# Substitutions in a minibinder against signal peptidase I

A tryptophan on a helix of signal peptidase I, from Gammaproteobacteria, was the landmark of this binding site. A 76-residue minibinder was modelled with its two helices against that target helix and its N-terminal loop along the neighbouring strands. The structures and every effect on binding described here were computed by prediction, and none was measured.

Target sequence: MLQGMIYSNETALWKSILHNQKQAWLKMHSGSMSPLMPTGAYIFVKYLEHKKIRVGDIVLYIDENQLVAHRILKVNTAKNQCLQGGDSSPITSIISIDNIIGVIEKIKVNDKEFDISDHHGLSLIITLSSLLITYVRPFSPKAGHLLHRVKIRLVHKIVKYLL

Starting binder: SVLLLPYSFVDPSADGEQSKKALRASVEEFVENQGPLTEDERQEVRAVARAAFQNLSPEEIDAILDEIFEEFRRRQ

The tryptophan, target W14, formed a hydrophobic stripe with target L13 and I17, flanked by polar target N9 at one end and H19, N20 and Q21 at the other. Each trial altered the running best, initially the starting binder, and was compared with it. Substitutions were carried forward only where stated.

## Trial 1: E29→R

Binder E29, in helix 1, lay against target S16 and hydrogen-bonded to target H19 and N20. With arginine there, the design ranked far worse. It could not be placed on the target with confidence, perhaps because a longer, positive side chain could not accept the hydrogen bonds that glutamate had.

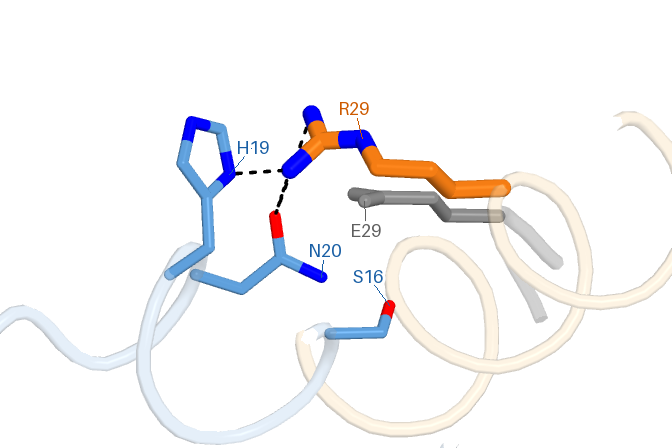
E29→R, with the old side chain in gray, the new one in orange and target S16, H19 and N20 in blue. The close-ups each come from a single predicted structure, whose polar contacts are dashed; the text counts only contacts that most of the models share.

## Trial 2: Q34→M

Further along helix 1, binder Q34 grazed target N9 and A12. The methionine variant was a poorer predicted binder. M34 kept only faint contact with target N9, whose amide may prefer a polar neighbour.

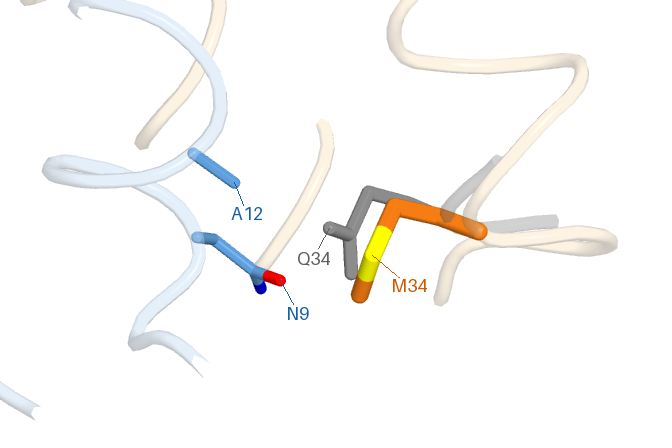
Q34→M beside target N9 and A12.

## Trial 3: F30→V

The ring of binder F30, in helix 1, covered target N9, A12 and L13. Predicted binding was weaker with valine. V30 still met target A12 and L13 but no longer N9, and nearby hydrogen bonds rearranged, with binder E29 exchanging target H19 for S16. The smaller side chain probably left this patch underfilled.

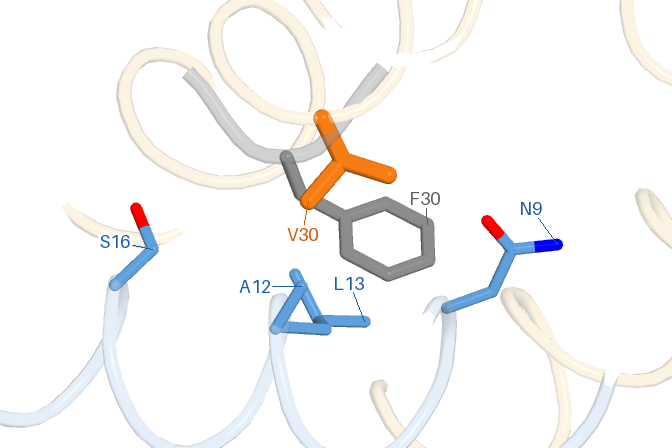
F30→V with target N9, A12, L13 and S16.

## Trial 4: A25→F

Binder A25, in helix 1, rested its methyl group on target N20. Phenylalanine was expected to reduce affinity sharply. No reliable bound arrangement emerged, plausibly because the ring was too large for the gap between the helices.

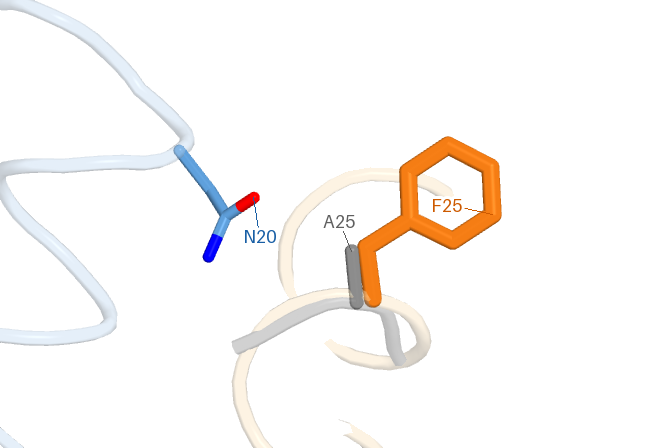
A25→F next to target N20.

## Trial 5: S8→G

In the binder's N-terminal loop, S8 brushed target W25 and Y42. The glycine variant ranked better and became the running best. G8 only skimmed target W14, W25 and L26, but binder F9 now lay against target W25 and formed a backbone-to-backbone hydrogen bond with it. Binder S1 gained a backbone hydrogen bond to target S32, while binder P6 left target K27. Glycine's flexibility may have let the loop settle along the strand.

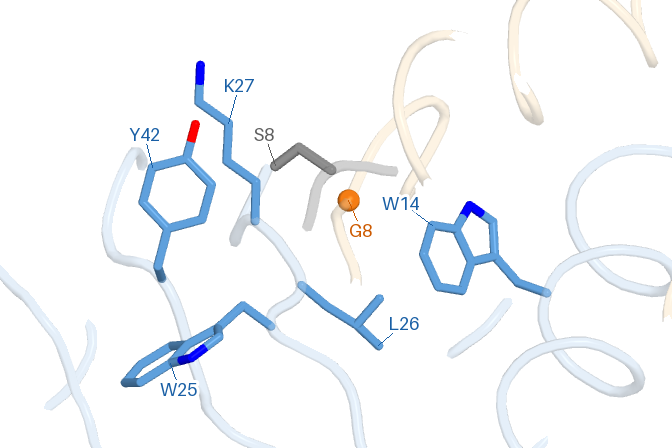
S8→G among target W14, W25, L26, K27 and Y42.

## Trial 6: V10→Y

In the running best, binder loop residue V10 sat against target Q21. Tyrosine made the design a poorer predicted binder. Y10 merely grazed target W25, and contacts from binder S1 to target S32 and from binder Q34 to target A12 disappeared. The ring apparently could not occupy valine's compact site.

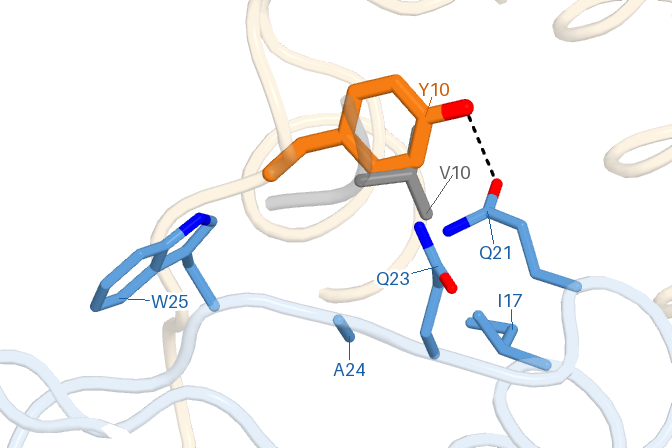
V10→Y with target I17, Q21, Q23, A24 and W25.

## Trial 7: F30→Y

Binder F30 still lay across target N9, A12 and L13. Adding a hydroxyl made the design rank worse. Y30 kept the packing against target A12 and L13 and hydrogen-bonded to N9, but binder Q34 lost its hold on target N9 and A12, and binder S1 its bond to target S32. The hydroxyl may have displaced an existing partner of the asparagine.

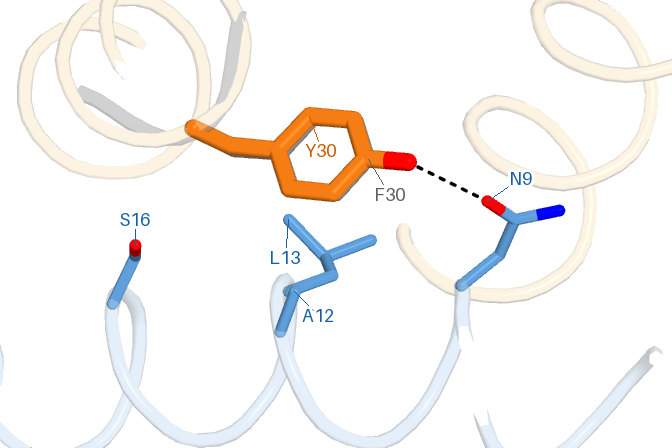
F30→Y facing target N9, A12, L13 and S16.

## Trial 8: A25→V

Valine replaced binder A25 opposite target N20. Predicted binding was essentially unchanged. V25 touched that asparagine only lightly; elsewhere, binder L5 gained contact with target M28 and binder S1 lost its bond to target S32. The position seemed to have room for a modest side chain without profiting from it.

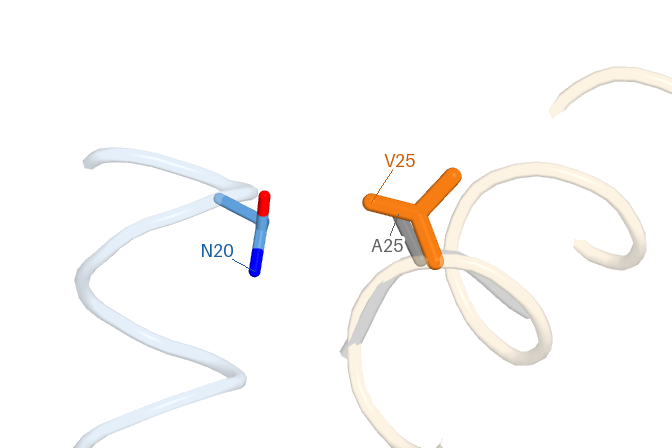
A25→V opposite target N20.

## Trial 9: G8→F

Binder G8 made only glancing contact with target W14, W25 and L26. Phenylalanine here was expected to reduce affinity. Despite its size, F8 scarcely reached target W25 and L26, and the contacts of binder S1 with target S32 and binder Q34 with target A12 were lost. Backbone freedom probably mattered more here than hydrophobic surface.

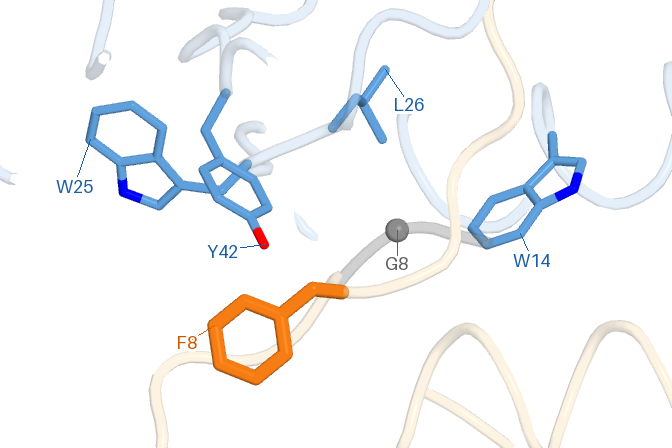
G8→F near target W14, W25, L26 and Y42.

## Trial 10: Y7→W

Binder loop residue Y7 lightly touched target K27. The tryptophan variant ranked about the same. W7 formed a backbone-to-backbone hydrogen bond with that lysine, while binder S1 lost its bond to target S32. The changes may have offset each other.

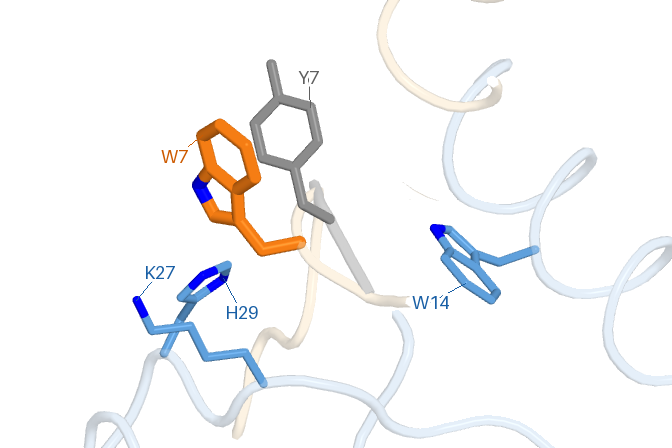
Y7→W with target W14, K27 and H29.

## Trial 11: F9→M/E41→Q

Binder F9 lay against target W25 and Y42, and binder E41, in helix 2, hydrogen-bonded to target N9. Together the substitutions gave weaker predicted binding. M9 retained the backbone bond to target W25 and the contact with target Y42, but no longer packed against the tryptophan. Q41 touched target N9 without a hydrogen bond. Either loss could have been responsible.

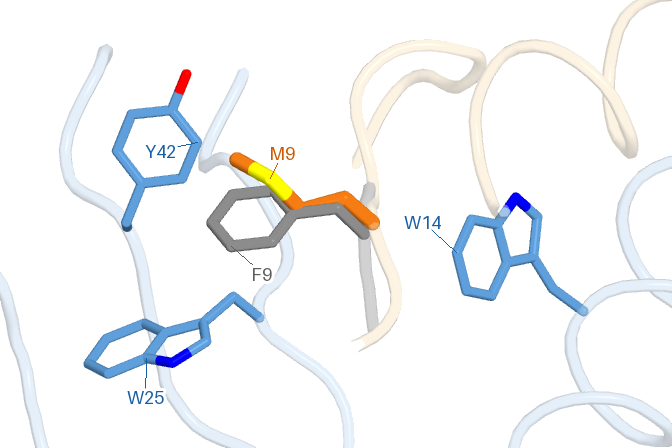
F9→M beside target W14, W25 and Y42.

## Trial 12: E41→D

Binder E41, the hydrogen-bond partner of target N9, was shortened to aspartate. No real change in affinity was expected. D41 kept the bond and packed against the same asparagine, which also gained a bond from binder E44. A carboxylate of either length appeared to serve.

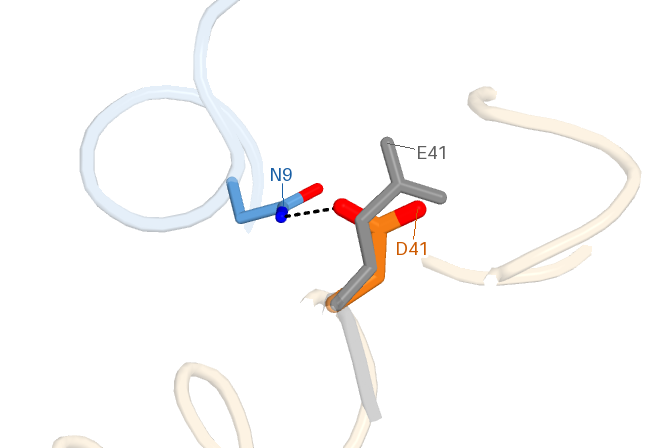
E41→D next to target N9.

## Trial 13: V2→L

Near the binder's N-terminus, V2 rested on target Q66 and made a backbone hydrogen bond to target S30. Leucine gave a comparable predicted binder. L2 kept the packing but lost the bond, suggesting that this bond contributed little.

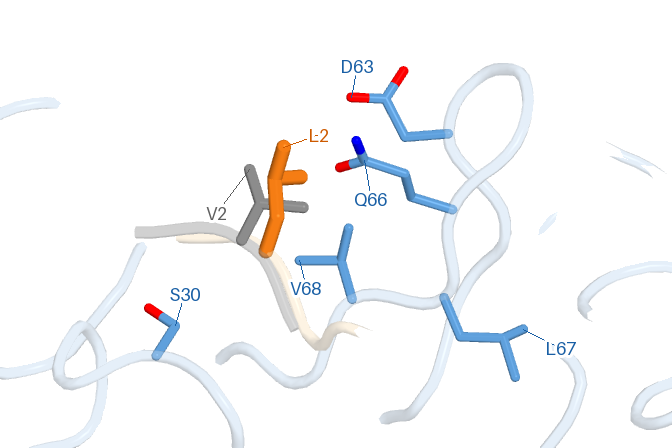
V2→L with target S30, D63, Q66, L67 and V68.

## Trial 14: A52→V/F53→L

Binder A52, in helix 2, sat against target W14, and binder F53, in the following loop, against target I17. This variant was a far poorer predicted binder. Its placement was too uncertain to assign contacts. Valine may have crowded the tryptophan, or leucine may have covered the isoleucine poorly, but neither substitution was tried alone.

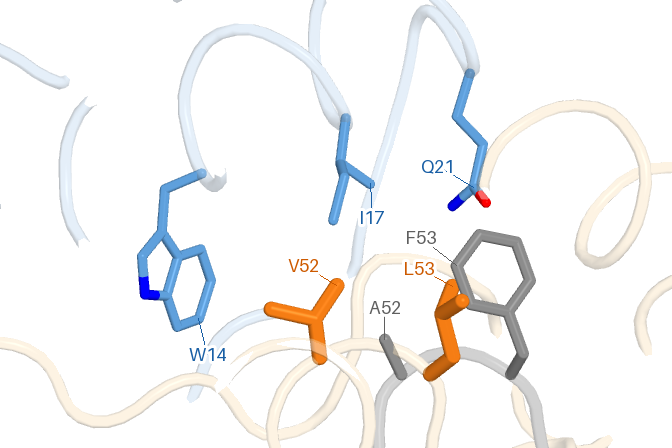
A52→V/F53→L with target W14, I17 and Q21.

## Trial 15: A14→Q

Binder A14, in the loop before helix 1, had no consistent contact with the target. Predicted binding was stronger with glutamine, which joined G8 in the running best. Q14 hydrogen-bonded to target Q21, probably because its longer, amide-tipped side chain bridged a gap that alanine could not.

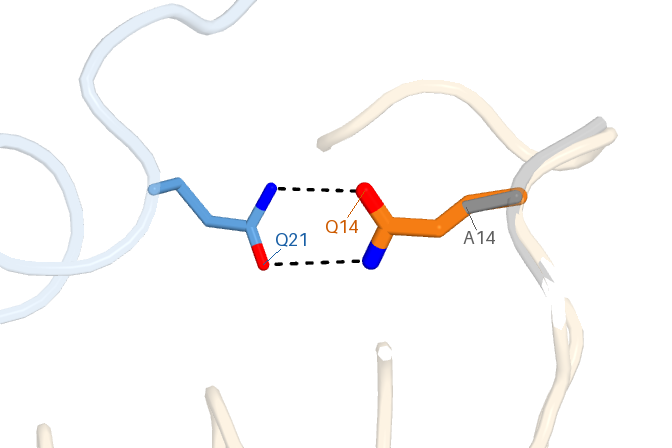
A14→Q beside target Q21.

## Trial 16: Q14→Y

Tyrosine replaced binder Q14, the new hydrogen-bond partner of target Q21. The design ranked worse. Y14 only brushed that glutamine, supporting the inference that the position needed a well-placed amide more than extra size.

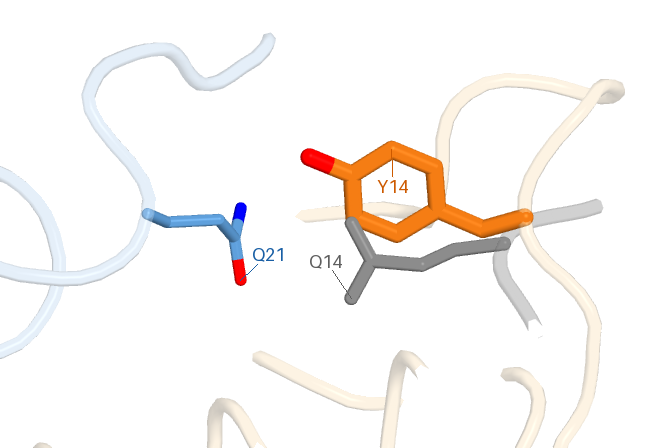
Q14→Y near target Q21.

## Trial 17: P6→L/A22→N

Binder loop residue P6 lay against target E10 and made a backbone hydrogen bond to target W14, while binder A22, in helix 1, touched target Q21. The pair was expected to enhance affinity, and both substitutions entered the running best. L6 only grazed target E10, whereas N22 kept the packing against target Q21 and added a hydrogen bond to it. Binder F53 also came into contact with that glutamine. The contacts pointed to N22 as the likelier contributor, although its effect was not isolated.

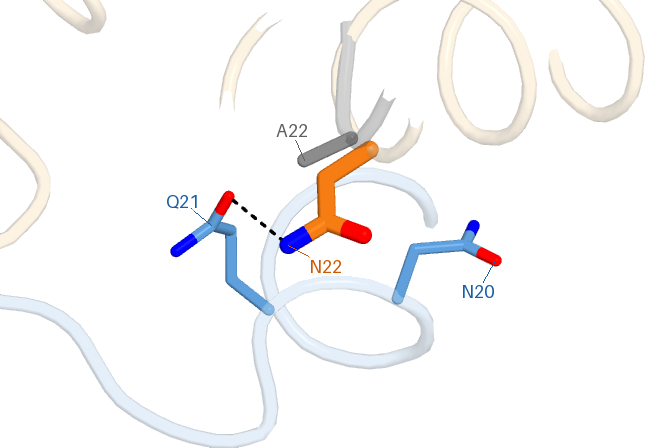
A22→N with target N20 and Q21.

## Trial 18: L3→W/G8→A

In the binder's loop, L3 skimmed target Q66 and L67, and G8 skimmed target W14, W25 and L26. Predicted binding weakened with the double substitution. W3 settled on target V68 and A8 on target W14 and L26, but binder Y7 lost its packing against target K27. Losing glycine's flexibility would fit the other results at position 8, though the bulky W3 could equally have shifted the loop.

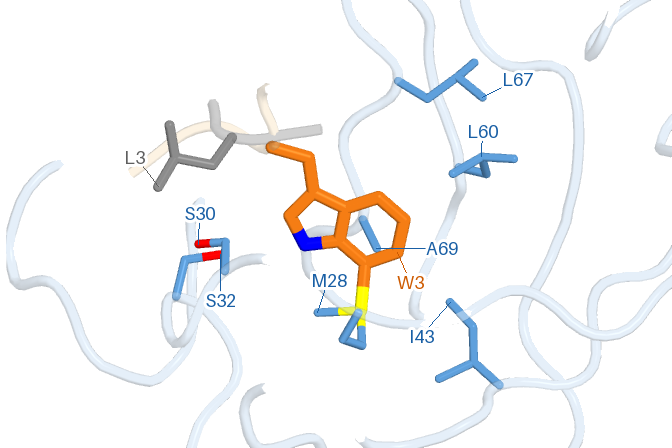
L3→W among target M28, S30, S32, I43, L60, L67 and A69.

## Trial 19: L6→I

Binder L6 had only marginal contact with target E10. Isoleucine left the ranking about where it was. I6 made no persistent contact with the target, so the branching of this side chain probably mattered little.

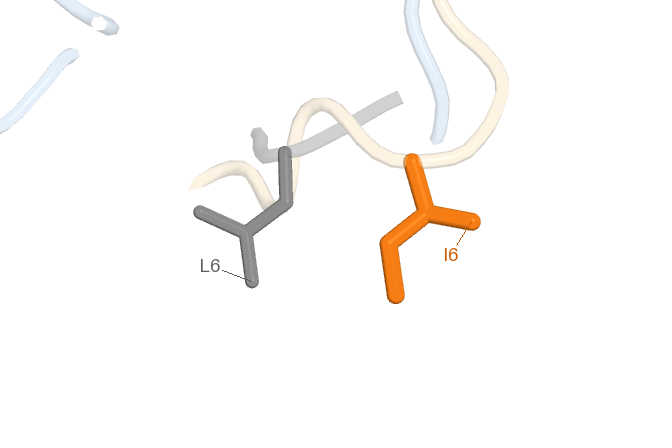
L6→I, with the old binder laid onto the new pose and no target residue close enough to be drawn.

## The design with P6→L/S8→G/A14→Q/A22→N

The best design overall came from trial 17. It ranked far better than the starting binder, and its interface was predicted with confidence.

Final binder: SVLLLLYGFVDPSQDGEQSKKNLRASVEEFVENQGPLTEDERQEVRAVARAAFQNLSPEEIDAILDEIFEEFRRRQ

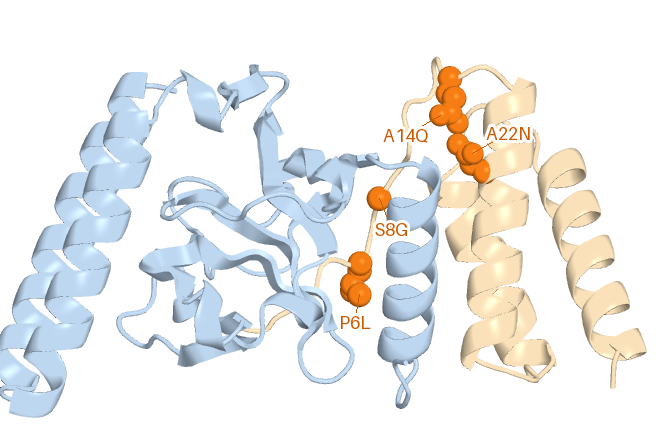
The whole final complex, with the target in pale blue, the binder in pale orange and the side chains that differ from the start as orange spheres.

## What the predictions favored against this target

The predictions favored hydrophobic cover over target L13, W14 and I17, supplied by binder F30, V45, V48, A52 and F53. Phenylalanine outranked both valine and tyrosine at position 30, while positions 45 and 48 were never varied. Along the target strand, they favored glycine at binder position 8, between Y7 and F9, whose backbones paired with target K27 and W25.

At the polar ends of the stripe, the preferred side chains could form hydrogen bonds: binder E29 with target H19 and N20, binder Q34 and an acidic residue at 41 with target N9, and the amides of binder Q14 and N22 with target Q21. Binder positions 2, 6 and 7 tolerated conservative substitutions.

The predictions argued against arginine at binder position 29, methionine at 34, and the aromatic rings tried at 8, 10, 14 and especially 25, where alanine or valine fitted. They also disfavored F9→M/E41→Q and L3→W/G8→A and, far more strongly, A52→V/F53→L over target W14 and I17.